User: The target is a DNA alkylation repair protein from Bacteroidales.

Target sequence: MIEVFPINKESEQLFKEVSRRIFRLQNGRSLDSMERIGADTRGQIGASYLSLKNLAGQYRSDLKLAQLLWGTKKREEQIVACFLFPVQELITEKITQLISFSYNFEIAEYFGTLVLAQREDVEQLVNEYLHSDTPFLQAAALTAIGRSRIIRKANSPFTDSYIRNVDRNKFTDTHVQKIYERINIFLKDEKK

Starting minibinder sequence: MSDELLDEIEEKVKDLFKKVEKEVEEADPEEVIDIIKEFLEENKDLLDPEDVSDLLNSLKKLIYKVGMRNGVVDPFFLDYVFEEMDKLK

Computed backbone of the complex, before any changes:
């Protein structure tokens, strides 16, 4: 049986609105962009993360809107979507599919930070993804470890012992290796 | 080294960390590197190679913590900054 999920008209209207605002940020034609010209915008390609975060903050979490933005597989839209997903309402199978559909490693890392790290079941998800052969899943998982350590402190399930036991030999992609190196800088505090 | 000299470098290091933290929050990777380079040049007579390595490792921890705490530092920023810092060792 094929399930039909009707598109919410309000979410589709919001999607068109958000897409237009992202396009205006990319082209530097909005009043918001003119105010940022006083900051250094030289060499900027695409809309900045901070401008996209500020844009997303004007909207409520909305699963259908986030899915529409994510489904474009565009950098800026997927960044905005990471802020709009109702994090705890995502089912586990969907999270895996979303990460695998990332535009690139940058997006997989943002998903790890903004969505995965916020989940109550983050330890289970990270355990699964570190055992996968998929570099985007590995990247999101490692990023979520680092974020969880910082925002949850002692409540993070990712202790020093946990991180030391991660099998680094599974990480053959250079982007994943860089993420692994970032999270391990804290473990090198031990002096000799 | 005298206690007065150790106190002076400690205050300079505290100031360095505050400046770096600010530029990480502003996502300015070139300024982060420039601040670190200037500090090392101005204090090269006070810092042996082991001191420089320890300082840079401590700065990497700060940079990572600030970026991850705010969820705002993009992957290019961290890659660029850490690679440039490794060149200073």
């Amino acid at each position: 049986m094929i399930e039909v999920f009707p598109i919410n008209k309000e979410s589709e209207q919001l999607f068109k609105e958000v897409s237009r605002r992202i396009f205006r940020l990319q082209n530097g034609r909005s009043l918001d962009s003119m105010e940022r010209i006083g900051a250094d915008t030289r060499g900027q390609i695409g809309a900045s993360y901070l401008s996209l975060k500020n844009l997303a903050g004007q909207y409520r979490s909305d699963l259908k809107l986030a899915q529409l933005l994510w489904g474009t597989k565009k950098r800026e839209e997927q960044i905005v979507a990471c802020f709009l997903f109702p994090v705890q309402e995502l089912i586990t199978e969907k999270i895996t599919q979303l990460i695998s559909f990332s535009y690139n490693f940058e997006i997989a890392e943002y998903f790890g930070t903004l969505v995965l790290a916020q989940r109550e079941d983050v330890e289970q998800l990270v355990n699964e993804y570190l055992h996968s052969d998929t570099p985007f899943l590995q990247a999101a998982a490692l990023t979520a470890i680092g974020r969880s350590r910082i925002i949850r402190k002692a409540n993070s399930p990712f202790t020093d012992s946990y991180i030391r036991n991660v099998d680094r030999n599974k990480f053959t992609d250079t982007h994943v290796q860089k993420i692994y190196e970032r999270i391990n800088i804290f473990l090198k505090d031990e002096k000799k | 080294m005298s206690d007065e000299l150790l106190d002076e470098i400690e205050e300079k290091v505290k100031d360095l960390f505050k400046k770096v933290e600010k530029e990480v929050e502003e996502a300015d990777p070139e300024e982060v590197i420039d601040i670190i380079k200037e500090f090392l040049e101005e204090n090269k007579d006070l810092l042996d190679p082991e001191d420089v390595s320890d300082l840079l490792n401590s700065l990497k921890k700060l940079i990572y913590k600030v970026g991850m705490r705010n969820g705002v530092v993009d992957p290019f920023f961290l890659d660029y900054v850490f690679e440039e810092m490794d060149k200073l060792k």

All structures and outcomes here are computed predictions, not measurements.

The binder's Arg69 makes a backbone hydrogen bond with target Arg147. What does p.Arg69Asn do?

Reply: Predicted binding is weaker, so the starting design remains the parent sequence. The mutant cannot be placed reliably on the target, and a backbone bond alone does not explain why the side chain matters.

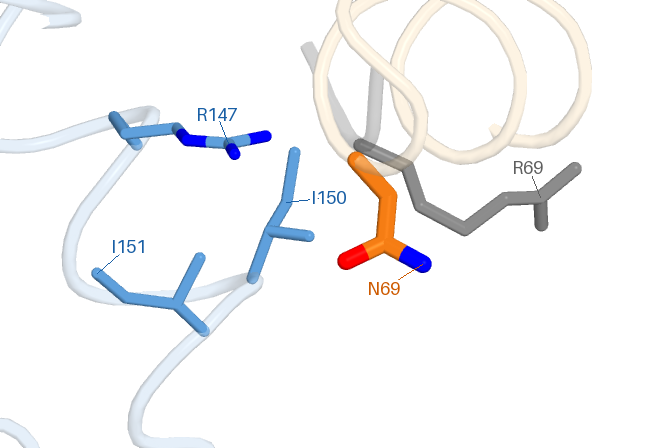
Binder mutation p.Arg69Asn near target Arg147 and Ile150, with the old side chain gray, the new one orange and target residues blue. The close-ups each come from a single predicted structure, whose polar contacts are dashed; a bond that most other predictions lack is treated as absent in the text.

User: In binder helix 3, Lys61 touches target Ile185 and forms a salt bridge with Asp189, while Tyr64 lies against target Gly146, Arg182, Ile185 and Phe186. How does p.Lys61His/p.Tyr64Lys fare?

Reply: It ranks far worse and is dropped. No dependable pose emerges. Lysine at 64 may put a charge into a largely nonpolar patch, and histidine may lose the salt bridge, but the two effects cannot be separated.

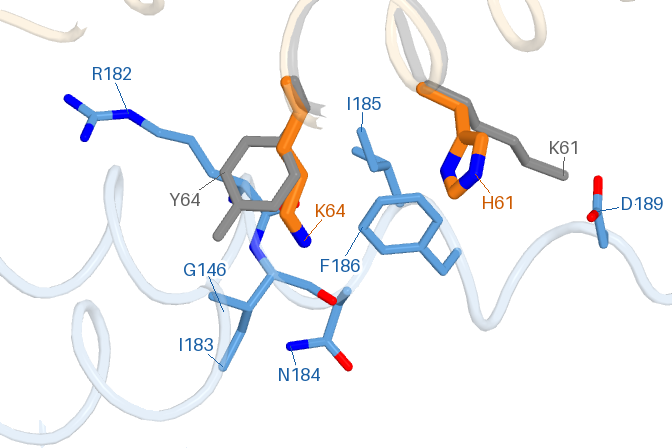
Mutations p.Lys61His/p.Tyr64Lys overlaid on the parent pose, with target Ile185, Phe186 and Asp189.

User: Binder Met68 rests on target Arg147 and Ile150, with a backbone hydrogen bond to the former, and binder Leu78 touches target Arg182. What about p.Met68Leu/p.Leu78Glu?

Reply: Computed binding goes down, and the parent sequence stays. The mutant's placement is uncertain. Leucine may lack methionine's flexible reach, or glutamate may cover the arginine's hydrocarbon stem poorly despite its complementary charge.

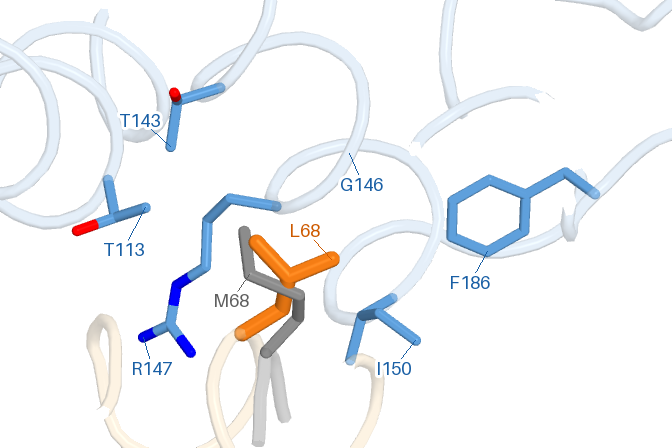
Binder mutation p.Met68Leu beside target Arg147 and Ile150.

User: In binder helix 4, Pro75 sits against target Glu106, Glu109 and Tyr110, and Phe82 against target Arg182 and Ile185. What happens with p.Pro75Asp/p.Phe82Leu?

Reply: The calculation strongly disfavors the pair, so neither is kept. Without a trustworthy pose, the reasons are inferences: aspartate could repel the two glutamates, and leucine offers less packing surface than phenylalanine.

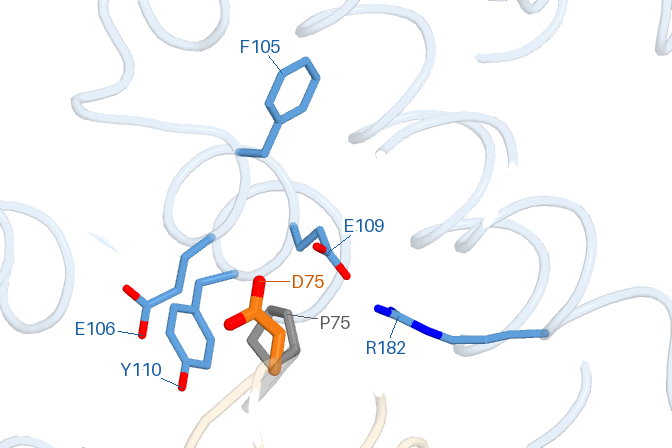
Mutation p.Pro75Asp overlaid on the parent pose, with target Glu106, Glu109 and Tyr110.

User: Gly71, in a binder loop, has a backbone hydrogen bond to target Tyr49. What if it changes along with the tyrosine facing target Phe186, in p.Tyr64Gln/p.Gly71Val?

Reply: Predicted binding is much weaker, and the mutant is set aside. Its contacts cannot be assigned. Glutamine may be too polar for the patch around target Phe186, while valine, which branches next to the backbone, may strain the loop.

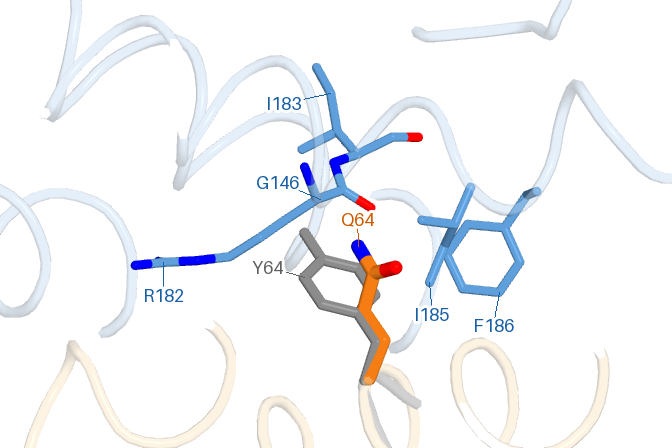
Mutation p.Tyr64Gln overlaid on the parent pose, with target Ile185 and Phe186.

User: Binder Glu83 forms a salt bridge with target Lys178. How does p.Glu83Tyr compare?

Reply: It ranks worse, so glutamate stays. The model settles on no clear arrangement, but losing the charge pair is a plausible cause, since tyrosine is neutral.

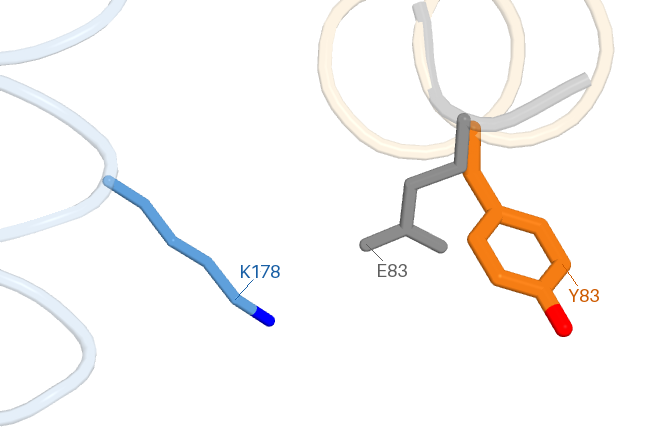
Binder mutation p.Glu83Tyr beside target Lys178.

User: Binder Asp79 forms a salt bridge with target Arg182, which binder Tyr64 also touches. What does p.Tyr64Trp/p.Asp79Gln give?

Reply: The modelled interface deteriorates sharply, and both mutations are discarded. There is no reliable structure to inspect. Tryptophan may be too bulky beside target Gly146, and glutamine gives up the charge that complements the arginine.

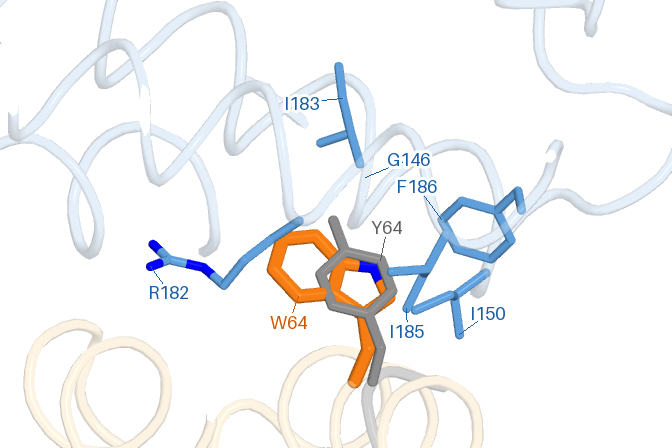
Binder mutation p.Tyr64Trp among target Gly146, Arg182 and Phe186.

User: Take binder Gly71, bonded to target Tyr49, and binder Leu78, against target Arg182. What does p.Gly71Leu/p.Leu78Phe do?

Reply: Predicted binding is stronger, and this becomes the parent sequence. Leu71 keeps the backbone bond to target Tyr49, adds one to Lys53, and nestles against target Leu114 and Arg147. Phe78 still meets target Arg182. Leucine probably fills space that glycine leaves empty, and a flat ring may suit the arginine, though neither mutation can be credited alone.

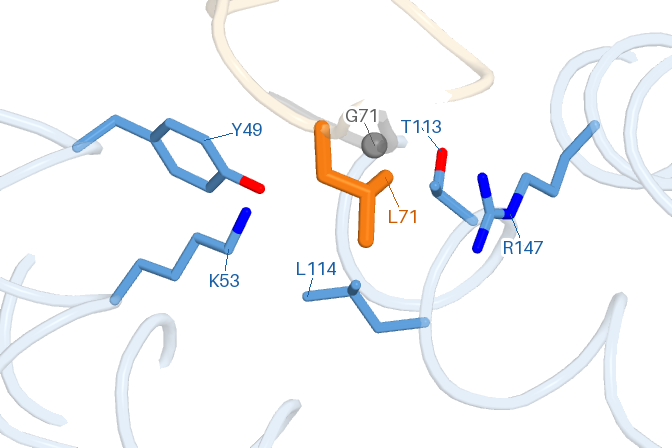
Binder mutation p.Gly71Leu with target Tyr49, Lys53, Leu114 and Arg147.

User: Binder Phe78 now lies on target Arg182. What about p.Phe78Tyr?

Reply: Computed binding goes up, and Tyr78 joins the parent sequence. It touches the same arginine, so the contacts do not explain the gain. A ring with a polar hydroxyl may be more comfortable beside a charged group.

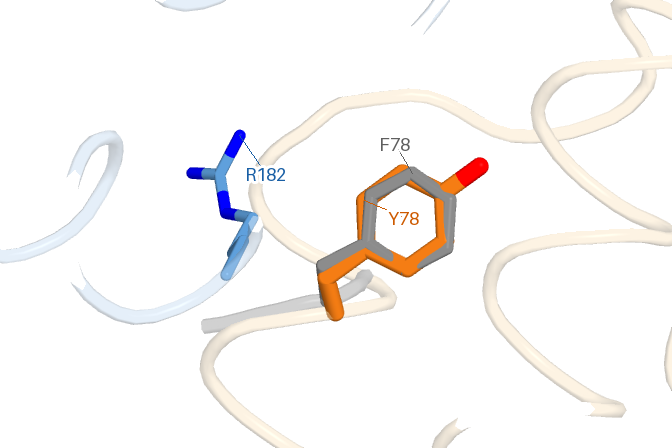
Binder mutation p.Phe78Tyr beside target Arg182.

User: In binder helix 3, Lys60 only grazes target Ile185, and Lys65 leans on target Ile150. How does p.Lys60Leu/p.Lys65Glu fare?

Reply: The calculation favors it, and both mutations are carried forward. The new residues keep much the same contacts. Elsewhere, binder Tyr64 gains packing with target Ile150 and binder Phe82 with target Ile185, while binder Arg69 loses its backbone bond to target Arg147. Removing positive charge may suit this arginine-rich surface, but the cause is not isolated.

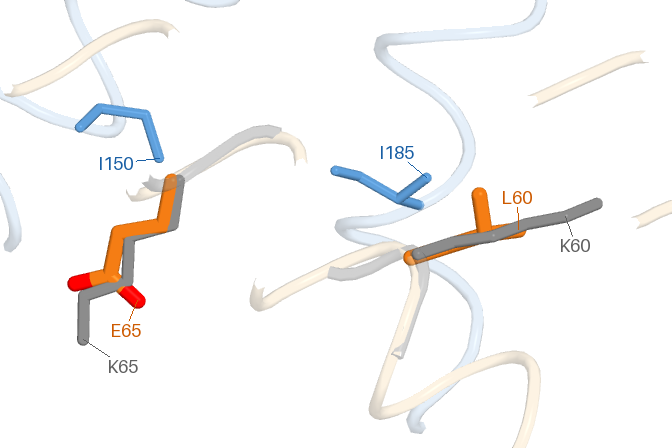
Binder mutations p.Lys60Leu/p.Lys65Glu with target Ile150 and Ile185.

User: Binder Leu71 contacts target Tyr49, Lys53, Leu114 and Arg147, and binder Pro75 meets target Glu106, Glu109 and Tyr110. What follows from p.Leu71Ile/p.Pro75Asn?

Reply: This mutant ranks far worse and is not kept. Its docking is unresolved. Isoleucine, like valine, branches near the backbone and may fit the loop badly, while losing proline may loosen the start of helix 4.

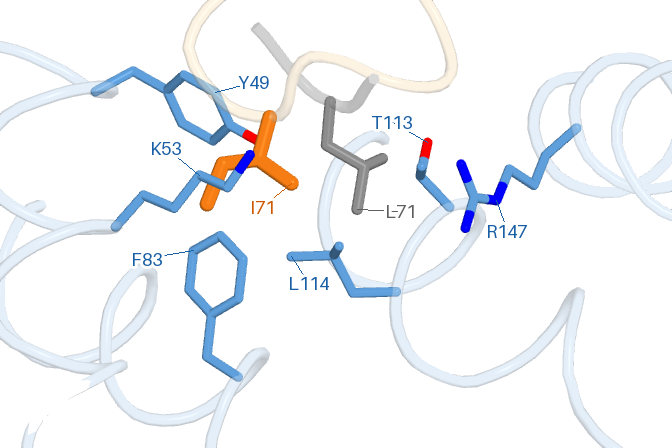
Mutation p.Leu71Ile overlaid on the parent pose, with target Tyr49, Leu114 and Arg147.

User: Binder Tyr64 now touches target Gly146, Ile150, Arg182, Ile185 and Phe186, and the binder loop's Asp74 forms a salt bridge with target Arg42. What about p.Tyr64Leu/p.Asp74Glu?

Reply: Predicted binding is about the same, so the parent sequence stands. Leu64 retains target Ile150, Arg182 and Phe186. Glu74 trades the salt bridge for contact with target Tyr49 and sits near the like-charged target Glu106. Binder Asp54 gains contact with target Glu190 and a backbone bond to Lys191, and binder Asn57 reaches target Ile185. Gains may offset losses, and a nonpolar side chain may suffice at 64.

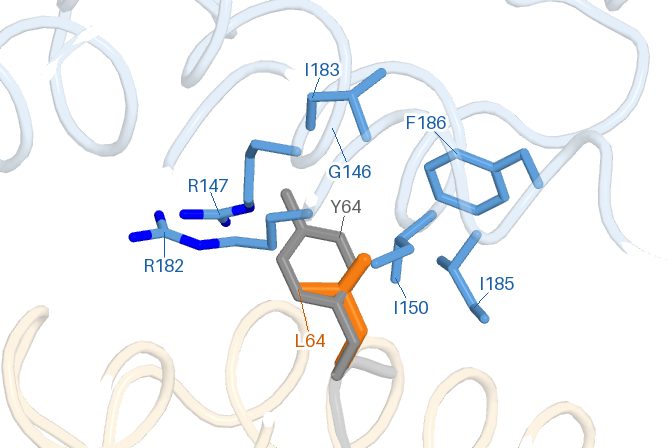
Binder mutation p.Tyr64Leu among target Ile150, Arg182 and Phe186.

User: Binder Lys61 rests on target Ile185, and binder Pro75 on target Glu106, Glu109 and Tyr110. How does p.Lys61Ile/p.Pro75Glu compare?

Reply: Computed binding goes down steeply, leaving the parent sequence in place. No convincing complex is predicted. Glutamate at 75 would face the target's glutamates, making repulsion plausible, although Ile61 may contribute.

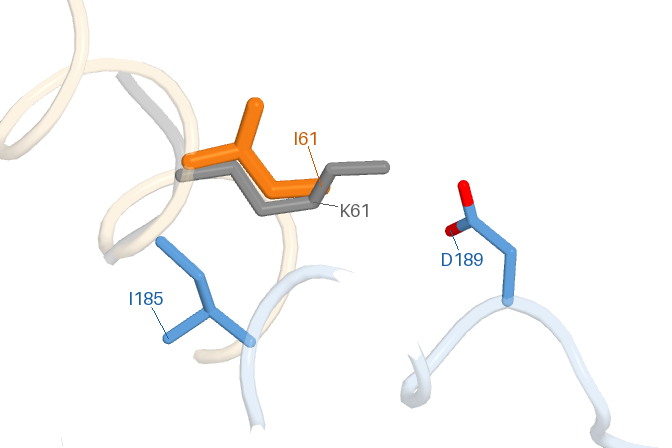
Mutation p.Lys61Ile overlaid on the parent pose, with target Ile185 and Asp189.

User: The binder loop's Val73 just brushes target Tyr49, and binder Tyr78 covers target Arg182. What does p.Val73Ile/p.Tyr78His do?

Reply: The modelled interface deteriorates greatly, and the mutant is dropped. The binder shifts, and neither new residue holds a consistent contact. Binder Tyr64 loses target Ile150 and Ile185, and binder Leu71 loses its bond to target Lys53. The smaller, more polar histidine may support the arginine poorly, or isoleucine may disturb the loop.

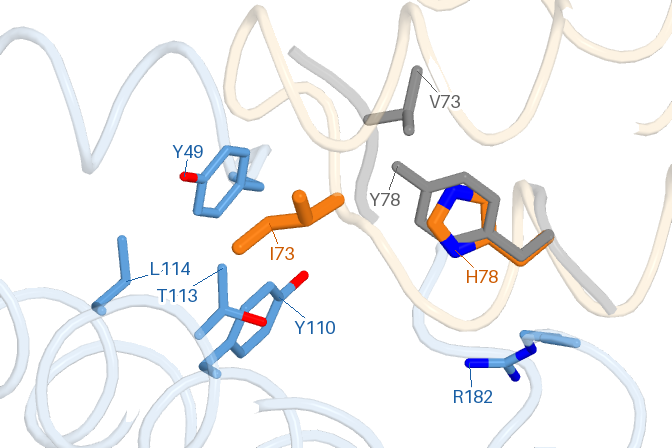
Binder mutations p.Val73Ile/p.Tyr78His with target Tyr49 and Arg182.

User: Binder Leu60 lightly touches target Ile185, and binder Phe76 lies against target Arg42. What happens with p.Leu60Lys/p.Phe76Ser?

Reply: It is heavily disfavored by the calculation and is not adopted. Lys60 still grazes the isoleucine, but Ser76 has no lasting contact. Binder Phe82 loses target Ile185 and binder Asp74 nears target Glu106, although binder Arg69 regains its bond to target Arg147. Losing the ring against Arg42 is a likely cause, possibly alongside the restored positive charge.

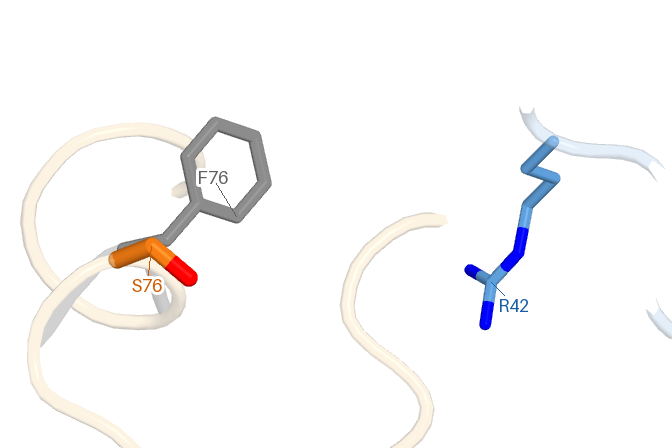
Binder mutation p.Phe76Ser beside target Arg42.

User: In binder helix 3, Glu65 touches target Ile150, and Asn70 has a backbone hydrogen bond to target Lys53. What about p.Glu65Pro/p.Asn70Gln?

Reply: Predicted binding is far weaker, so the parent sequence is retained. The pose is too uncertain to read. Proline within a helix removes a backbone hydrogen bond and probably distorts it, while the effect of Gln70 is unknown.

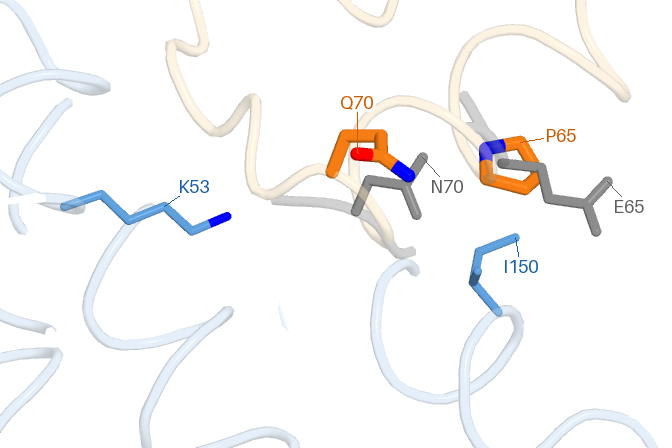
Mutations p.Glu65Pro/p.Asn70Gln overlaid on the parent pose, with target Lys53 and Ile150.

User: Binder Phe82 sits against target Arg182 and Ile185. How does p.Phe82Leu fare alone?

Reply: It ranks much worse, and phenylalanine stays. Leu82 scarcely reaches target Arg182 and loses Ile185, while binder Asp74 approaches the like-charged target Glu106. The ring's size and shape seem necessary to span both partners. This mutation could also account for the earlier result with p.Pro75Asp/p.Phe82Leu, though that parent sequence differs.

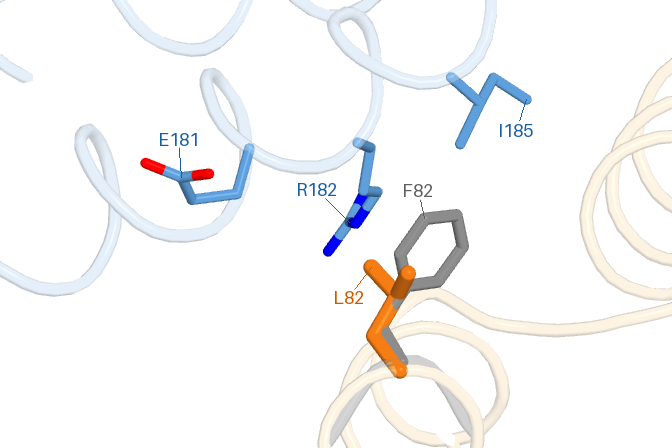
Binder mutation p.Phe82Leu with target Arg182 and Ile185.

User: Which design ranks best overall, and what does this target want from a binder?

Reply: The best carries p.Lys60Leu/p.Lys65Glu/p.Gly71Leu/p.Leu78Tyr. It ranks far better than the start, and its interface is predicted with confidence.

Final sequence: MSDELLDEIEEKVKDLFKKVEKEVEEADPEEVIDIIKEFLEENKDLLDPEDVSDLLNSLLKLIYEVGMRNLVVDPFFYDYVFEEMDKLK

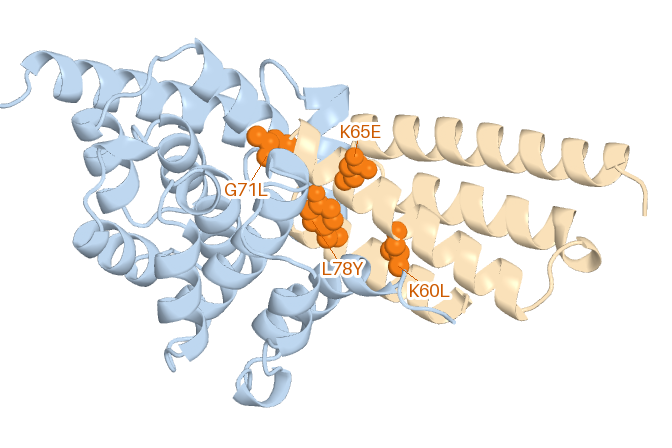
The final complex, with the target pale blue, the binder pale orange and side chains that differ from the start as orange spheres.

The predictions favor aromatic rings from binder helix 4 around target Arg182 and Ile185. Single mutations give the clearest evidence: tyrosine over phenylalanine at 78, and phenylalanine over leucine at 82. Binder Asp79 adds a salt bridge to that arginine, and binder Phe76 and Asp74 repeat the pairing of ring and acid at target Arg42.

Paired mutations suggest, less firmly, that the binder does well with leucine at 71 against target Leu114 and Arg147, proline at 75, and tyrosine or perhaps leucine at 64 against target Ile150 and Phe186. They also support keeping binder Met68 and replacing the lysines at 60 and 65 with leucine and glutamate.

The calculation disfavors mutants with an acid at binder position 75, valine or isoleucine at 71, lysine, glutamine or tryptophan at 64, serine at 76, glutamate or histidine at 78, or proline within helix 3, although each comes with a second mutation. On the starting sequence, it also prefers binder Arg69 to asparagine and Glu83 to tyrosine.